The target, a DUF3081 domain-containing protein from Alteromonadales, had the sequence: MTYVNYLELFNHVITHGTKQDSKSVFEEFSAWNEIDGYTCYLKFKDVTITLMFHSRFSFEYEQESELLAFQKAAKRAFDLIQEQRSAHTELRK

The starting design, a minibinder of 65 residues, had the sequence: GRFIAEYRFSRKNLDEPVSDETWEMIVAMQDKAVAEYEKNDRPLMTPVQFQIRFLKRIEAELAAQ

Predicted structure:
Amino acid sequence: MTYVNYLELFNHVITHGTKQDSKSVFEEFSAWNEIDGYTCYLKFKDVTITLMFHSRFSFEYEQESELLAFQKAAKRAFDLIQEQRSAHTELRK
Amino acid sequence: GRFIAEYRFSRKNLDEPVSDETWEMIVAMQDKAVAEYEKNDRPLMTPVQFQIRFLKRIEAELAAQ
Repeated sequence: MTYVNYLELFNHVITHGTKQDSKSVFEEFSAWNEIDGYTCYLKFKDVTITLMFHSRFSFEYEQESELLAFQKAAKRAFDLIQEQRSAHTELRK
Repeated sequence: GRFIAEYRFSRKNLDEPVSDETWEMIVAMQDKAVAEYEKNDRPLMTPVQFQIRFLKRIEAELAAQ
């Protein structure tokens, strides 16, 4: 997954997620951002990705297995979002 | 312990970043675009939506090379 793919996933979580304590929750993802709106956080279990301005990003994690699980879950979620987008396009005349 | 892995813009995979020259050009273009966005377009779209739109245009331009 690229930086843009993670931003799209982040945007989906904040758009379609349920608001909980200044975070948006969608599936097992939680998302929030800094007040300026340019630094974004996406968390799955014990792993957080920080999406920074100028297309820099970082993962914070305690074990490699947890990072791999995050990446796998994010890829699956992103692919489902793309499939949903394609199905929506086909339903429009 | 706790680990931090850092990455930047890439075309396809985390392990395939664009060249330093390409990345510096993208940064310069983004800085100009964000100034215009902040001045004119911020009420119309969020910073995240702006970044997605900008970077998707960059990805399309790179794919056309």

The site spanned a strand, a helix and nearby loops of the target. The binder's strand paired with the target backbone from Ser55 to Tyr61. Its first helix lay across target Tyr38, Phe53 and His54, and its second met the target helix from Tyr3 to Asn11. All structures and binding effects described here were computed rather than measured. Each round introduced mutations into the best design so far, termed the parent sequence.

## Round 1: Val34Thr/Glu38His

In the binder's first helix, Val34 rested against target Tyr38 and Phe53, and Glu38 hydrogen-bonded to that tyrosine. After Val34Thr/Glu38His, the binder was predicted to bind far more loosely. The complex could not be modelled reliably, so no contacts were available to explain the loss, and the pair was discarded.

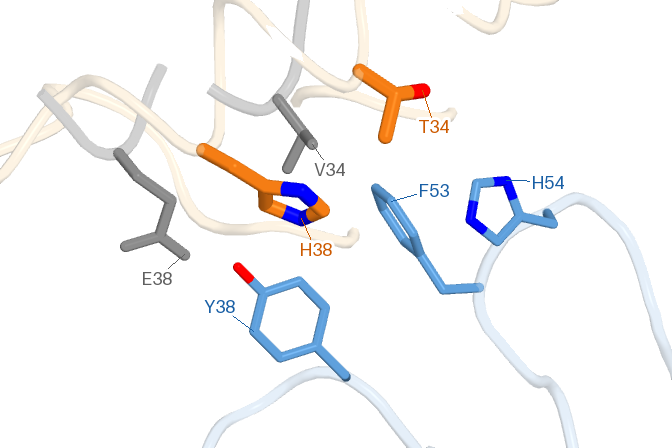
Val34Thr/Glu38His near target Tyr38, Phe53 and His54, with old side chains in gray, new ones in orange and target residues in blue. Only one of the repeated predictions is pictured each time, with dashes for its possible hydrogen bonds; some don't hold up in repeat predictions, and the text doesn't count them.

## Round 2: Gly1His/Ala5Lys

Binder Gly1 grazed target Tyr61 and Glu62, while Ala5, in the strand, shared a backbone hydrogen bond with target Phe59. Computed binding was looser than for the parent sequence, which was retained. Both new residues preserved these contacts, but binder Arg42 and Pro47 lost theirs with target Asp36 and Gly37. The link to the mutations was unclear.

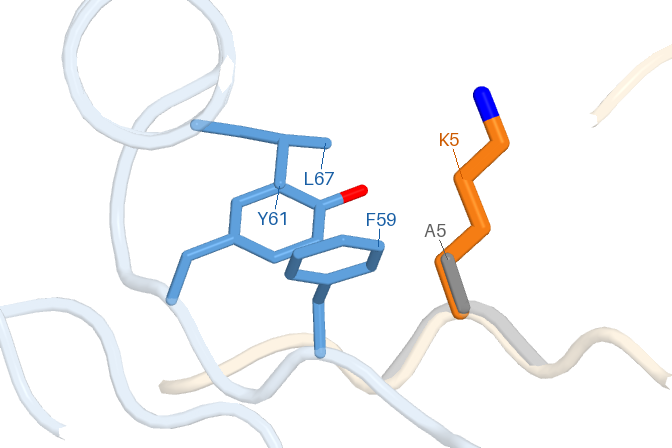
Ala5Lys beside target Phe59, Tyr61 and Leu67.

## Round 3: Leu14Ser

Leu14, in a binder loop, leaned on target Phe57. Modelled in complex with the target, the serine variant seemed no different as a binder and was not kept. Ser14 made no lasting contact, and the strand slipped so that binder Gly1 and Phe3, in place of Phe3 and Ala5, paired with target Tyr61 and Phe59. The leucine's contact appeared dispensable.

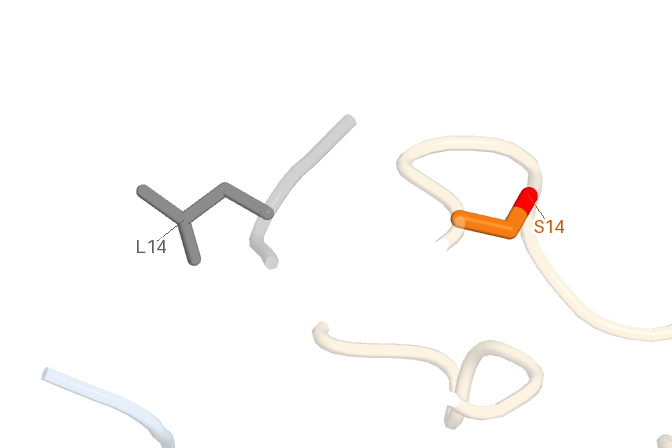
Leu14Ser, with the old binder overlaid on the new pose and no target residue near enough to draw.

## Round 4: Ser10Val/Gln30Leu

Binder Ser10, in the loop, brushed target Thr2, and Gln30, in the first helix, lay against target Phe53. The model indicated greatly impaired binding, and both mutations were dropped. Val10 only skimmed target Ser55, while Leu30 still met Phe53; contacts from binder Arg42 to target Asp36 and binder Val48 to target Asn11 disappeared. A polar amide may have suited position 30 better, although neither mutation was tested alone.

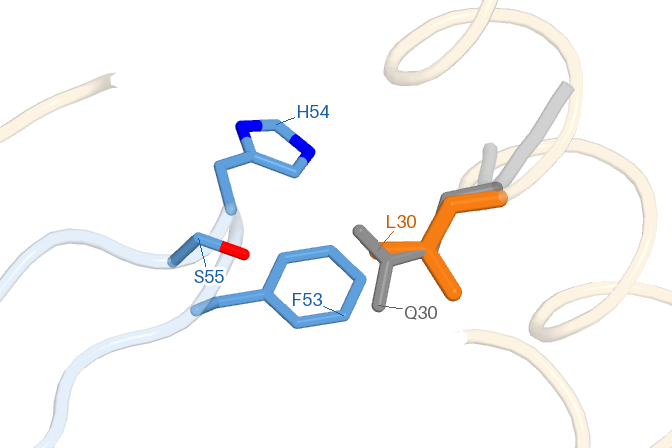
Gln30Leu among target Phe53, His54 and Ser55.

## Round 5: Asp31Ser/Leu55Met

Asp31 of the binder's first helix hydrogen-bonded to target His54, and Leu55 of the second covered target Tyr3 and Val4. After Asp31Ser/Leu55Met, the binder was expected to bind more loosely, so the parent sequence stood. Met55 kept the leucine's partners, but Ser31 was probably too short to reach the histidine. Binder Trp23 and Val27 also stopped packing against target Arg56 and His54, suggesting a wider loosening.

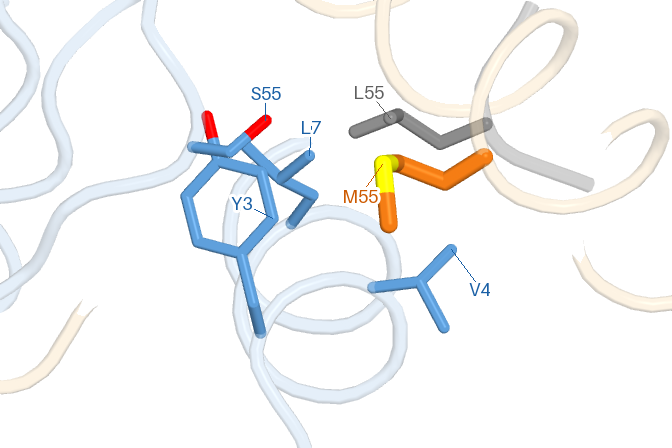
Leu55Met beside target Tyr3, Val4, Leu7 and Ser55.

## Round 6: Thr22Glu/Gln51Arg

Thr22, in the binder's first helix, had no stable partner; Gln51, in the second, hydrogen-bonded to target Tyr3 and touched Phe53. The variant was predicted to bind less tightly than the parent sequence and was set aside. Arg51 kept the Tyr3 bond and reached target Leu7 and Tyr38, but left Phe53, and the strand slipped as in round 3. Placing a charge among these largely nonpolar side chains may have cost more than the new contacts returned.

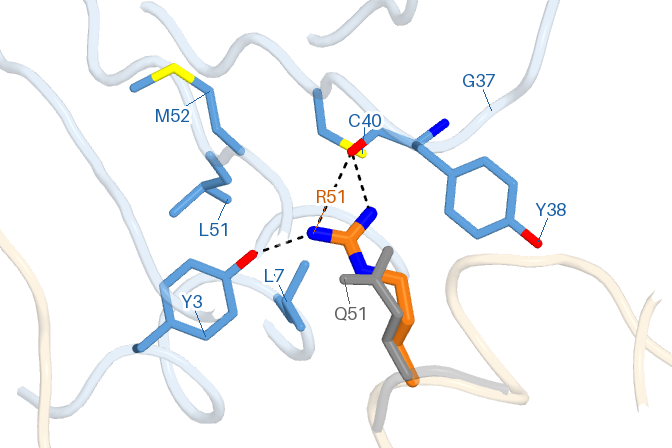
Gln51Arg amid target residues including Tyr3, Leu7 and Tyr38.

## Round 7: Trp23Val/Glu38Arg

In the binder's first helix, Trp23 hydrogen-bonded to the backbone of target His54 and lay against Arg56, while Glu38 bonded to target Tyr38. The modelled variant seemed a weaker binder and was not retained. Val23 had no lasting contact, Arg38 touched the tyrosine without a hydrogen bond, and strand pairing with target Phe59 and Tyr61 was lost. Either side chain's missing hydrogen bond could have contributed.

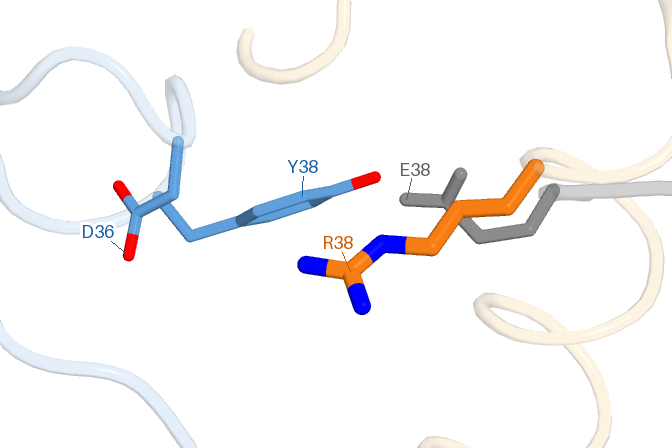
Glu38Arg beside target Asp36 and Tyr38.

## Round 8: Phe50Trp

Phe50, in the binder's second helix, had no consistent contact with the target. For Phe50Trp, the model indicated improved binding, and the variant became the parent sequence. Trp50 settled against target Phe53, and binder Asp31 added packing against target His54. The larger indole ring probably bridged a gap to Phe53 that the phenyl ring could not.

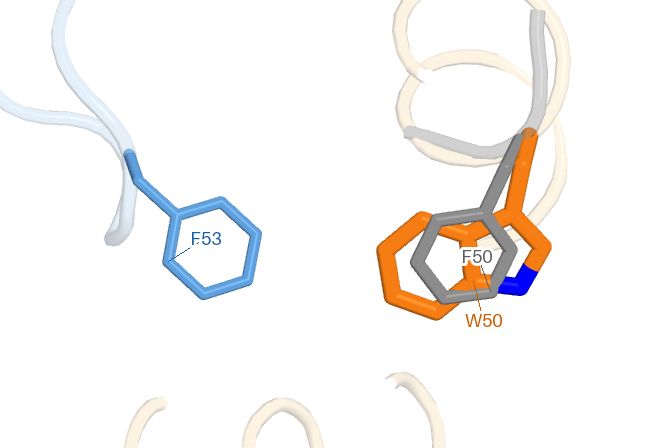
Phe50Trp beside target Phe53.

## Round 9: Leu14Ser

The binder's loop residue Leu14, still resting on target Phe57, was replaced again, now with Trp50 present. After Leu14Ser, the binder was predicted to bind much as before, and leucine stayed. The Phe57 contact vanished and the strand slipped just as in round 3, suggesting that either strand register was tolerable.

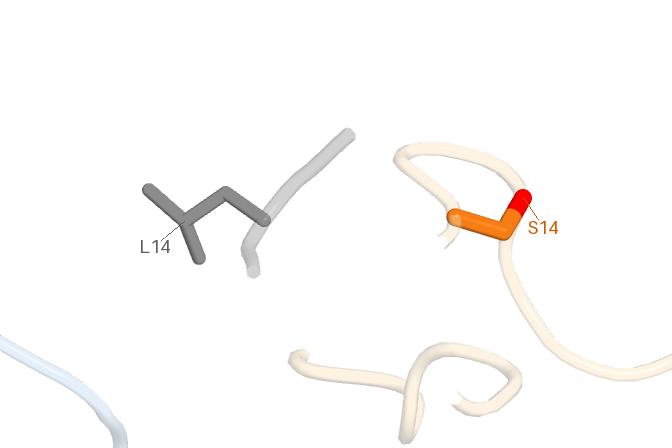
Leu14Ser, with the old binder superposed on the new pose and no target residue within drawing range.

## Round 10: Glu59Ile

Glu59, in the binder's second helix, lay against target Val4. The variant's computed binding was far looser than that of the parent sequence, and it was rejected. Ile59 scarcely reached Val4. Despite new contacts elsewhere, binder Leu14 left target Phe57, and binder Trp23 left target His54 and Arg56. The shorter, β-branched side chain may have altered how the helix sat, disturbing distant parts of the interface.

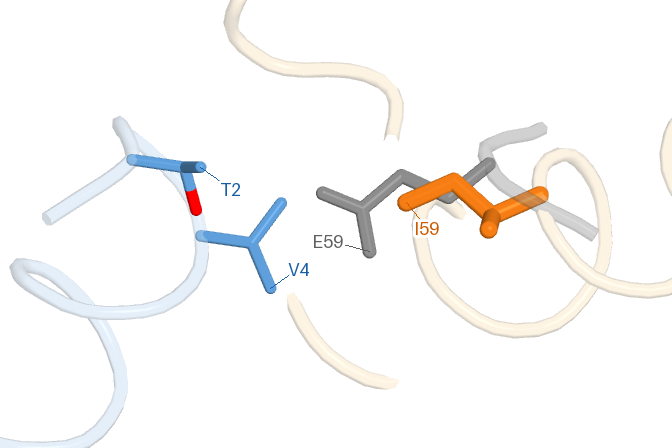
Glu59Ile near target Thr2 and Val4.

## Round 11: Trp23Tyr/Ala35Ile

In the binder's first helix, Trp23 bonded to the backbone of target His54 and touched Arg56, whereas Ala35 had no regular partner. Modelled with the target, the variant seemed a stronger binder, and both mutations were carried forward. Tyr23 preserved the hydrogen bond, presumably through its hydroxyl, but not the Arg56 contact. Ile35 did not engage the target, and binder Asp31 lost its packing against His54. These contacts did not explain the gain.

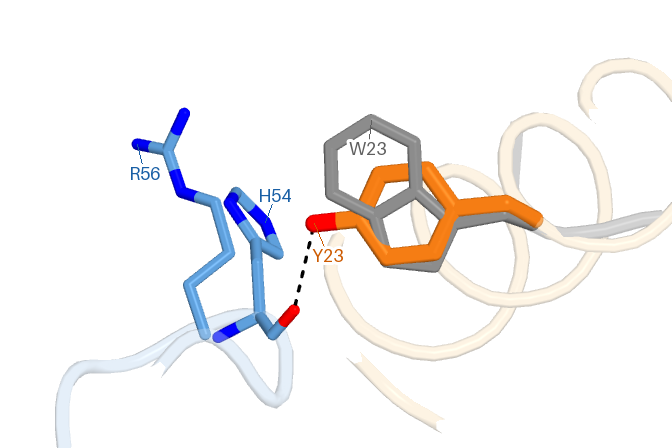
Trp23Tyr beside target His54 and Arg56.

## Round 12: Leu14Met/Asp41Leu

Binder Leu14 touched target Phe57 from the loop, while Asp41, in the first helix, made no persistent contact. The model indicated improved binding, and the pair entered the parent sequence. Met14 extended across target Phe57, Phe59 and Gln71; Leu41 found no partner. Methionine's long, flexible side chain plausibly fitted this aromatic patch better, although an indirect contribution from Leu41 could not be excluded.

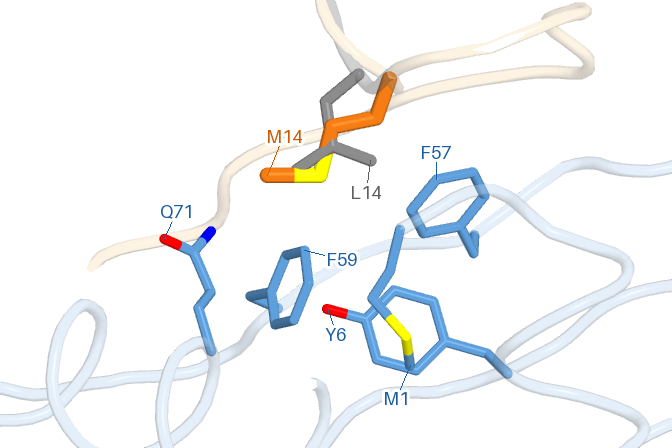
Leu14Met among target residues including Phe57, Phe59 and Gln71.

## Round 13: Val34Ala

Val34, in the binder's first helix, contacted target Tyr38 and Phe53. After Val34Ala, predicted binding was about the same, and valine was retained. Ala34 only grazed Phe53, so bulk here appeared unnecessary. The loss in round 1 might therefore have reflected Glu38His, or threonine's polar hydroxyl beside the rings.

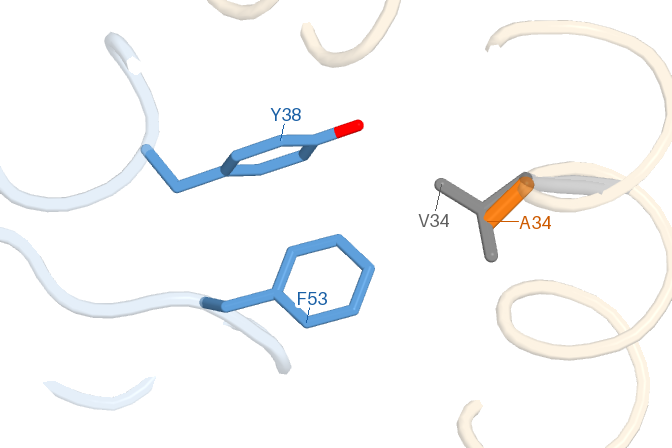
Val34Ala near target Tyr38 and Phe53.

## Round 14: Phe3Tyr/Gln30His

Phe3, in the binder's strand, paired with target Tyr61 and lay against it and Glu62; binder Gln30 met target Phe53. The variant was predicted to bind far more loosely than the parent sequence and was discarded. Tyr3 shifted its pairing to target Phe59, binder Arg2 lost its salt bridges to target Glu60 and Glu62, and His30 hardly reached Phe53 or His54. Since strand slippage had been tolerated earlier, the lost salt bridges or the change at position 30 seemed likelier causes.

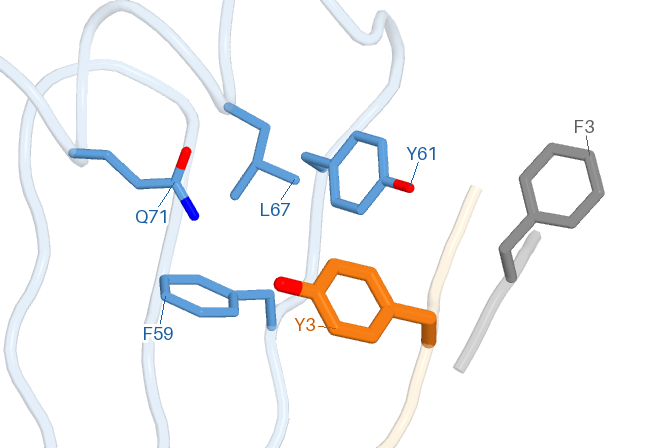
Phe3Tyr near target Phe59, Tyr61, Leu67 and Gln71, with the old binder overlaid on the new pose.

## Round 15: Phe3Met/Glu6Ser

Along the binder's strand, Phe3 engaged target Tyr61 and Glu62, and Glu6 brushed target Phe57 and Ser58. The modelled variant seemed no different as a binder, leaving the parent sequence unchanged. Met3 kept the pairing and also reached target Gln63, while Ser6 hydrogen-bonded to Ser58. Loss of the salt bridge from binder Arg2 to Glu62 may have offset these additions.

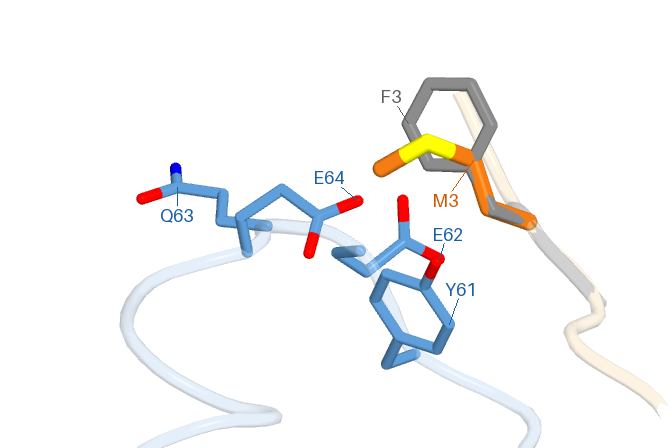
Phe3Met alongside target Tyr61, Glu62, Gln63 and Glu64.

## Round 16: Phe9Asn/Val48Arg

Phe9, in the binder's loop, touched target Ser55 and shared a backbone hydrogen bond with it; Val48, in the second helix, met target Phe10 and Asn11. The model indicated impaired binding, and neither mutation was kept. The old contacts survived, Asn9 added a hydrogen bond to Ser55, and Arg48 bonded to Asn11 while reaching target Leu7 and Ile14. The cost of stripping water from the new polar groups may have outweighed those gains.

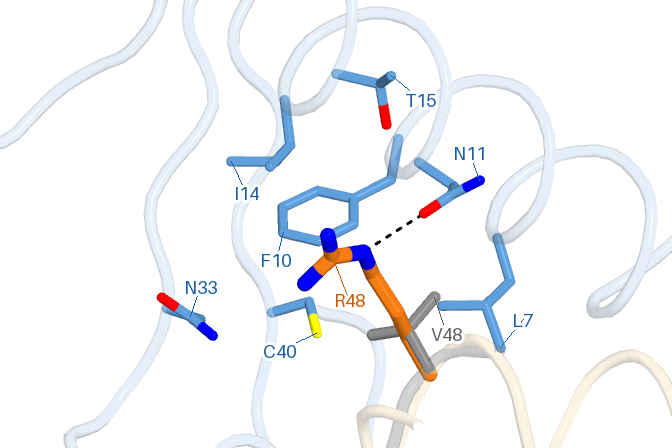
Val48Arg amid target residues including Leu7, Phe10, Asn11 and Ile14.

## Round 17: Met14Arg/Gln30Gly

Met14, in the binder's loop, spanned target Phe57, Phe59 and Gln71, and Gln30, in the first helix, rested on target Phe53. After Met14Arg/Gln30Gly, the binder was expected to bind more loosely, and the pair was dropped. Arg14 merely brushed target Thr2, and Gly30 scarcely met Phe53. The aromatic patch probably disfavored a charge, and glycine may also have destabilized the helix.

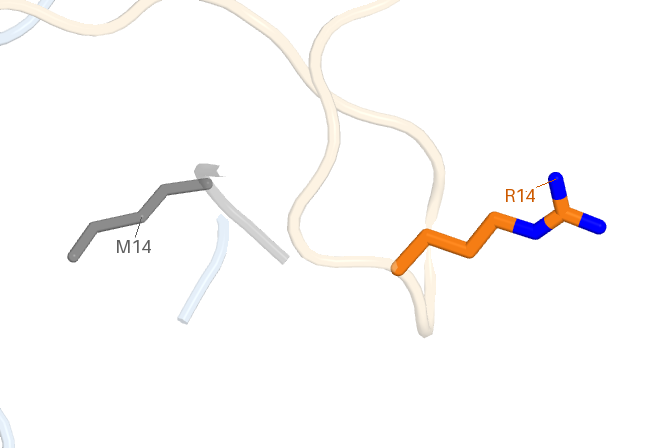
Met14Arg, with the old binder overlaid on the new pose and no target residue close enough to show.

## The final design and the target's preferences

The best design came from round 12 and carried Leu14Met/Trp23Tyr/Ala35Ile/Asp41Leu/Phe50Trp. It had a confidently modelled interface and was predicted to bind far better than the starting design.

Its sequence was: GRFIAEYRFSRKNMDEPVSDETYEMIVAMQDKAVIEYEKNLRPLMTPVQWQIRFLKRIEAELAAQ

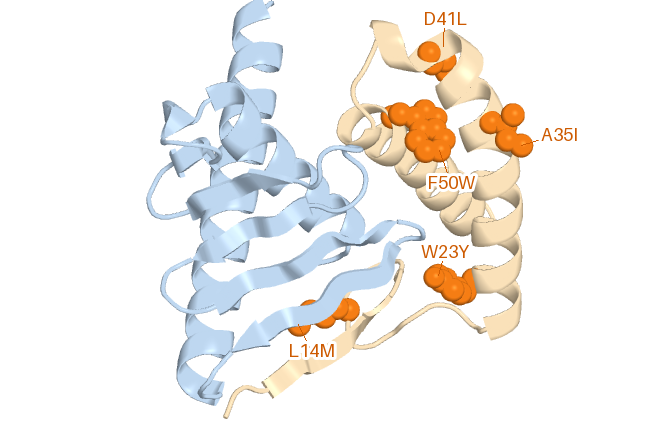
The final complex, with the target in pale blue, the binder in pale orange and side chains that differ from the start as orange spheres.

The predictions favored a binder that paired its strand with target Ser55 to Tyr61 and covered the neighboring aromatic residues. The clearest preference was for tryptophan at binder position 50, against target Phe53. Methionine at 14, over target Phe57 and Phe59, and tyrosine at 23, bonded to the backbone of target His54, were also favored, though each arrived with a second mutation. Binder position 34 tolerated alanine, and position 3 appeared to accept methionine.

The predictions also favored keeping binder Glu59 against target Val4. Less certainly, because the evidence came from paired mutations, they favored keeping binder Gln30 against target Phe53, binder Arg2 near target Glu60 and Glu62, and the hydrogen bonds from binder Asp31, Glu38 and Gln51 to target His54, Tyr38 and Tyr3, respectively. With the same caveat, they argued against arginine at binder positions 14, 48 and 51, which faced largely nonpolar surfaces, even where it added contacts.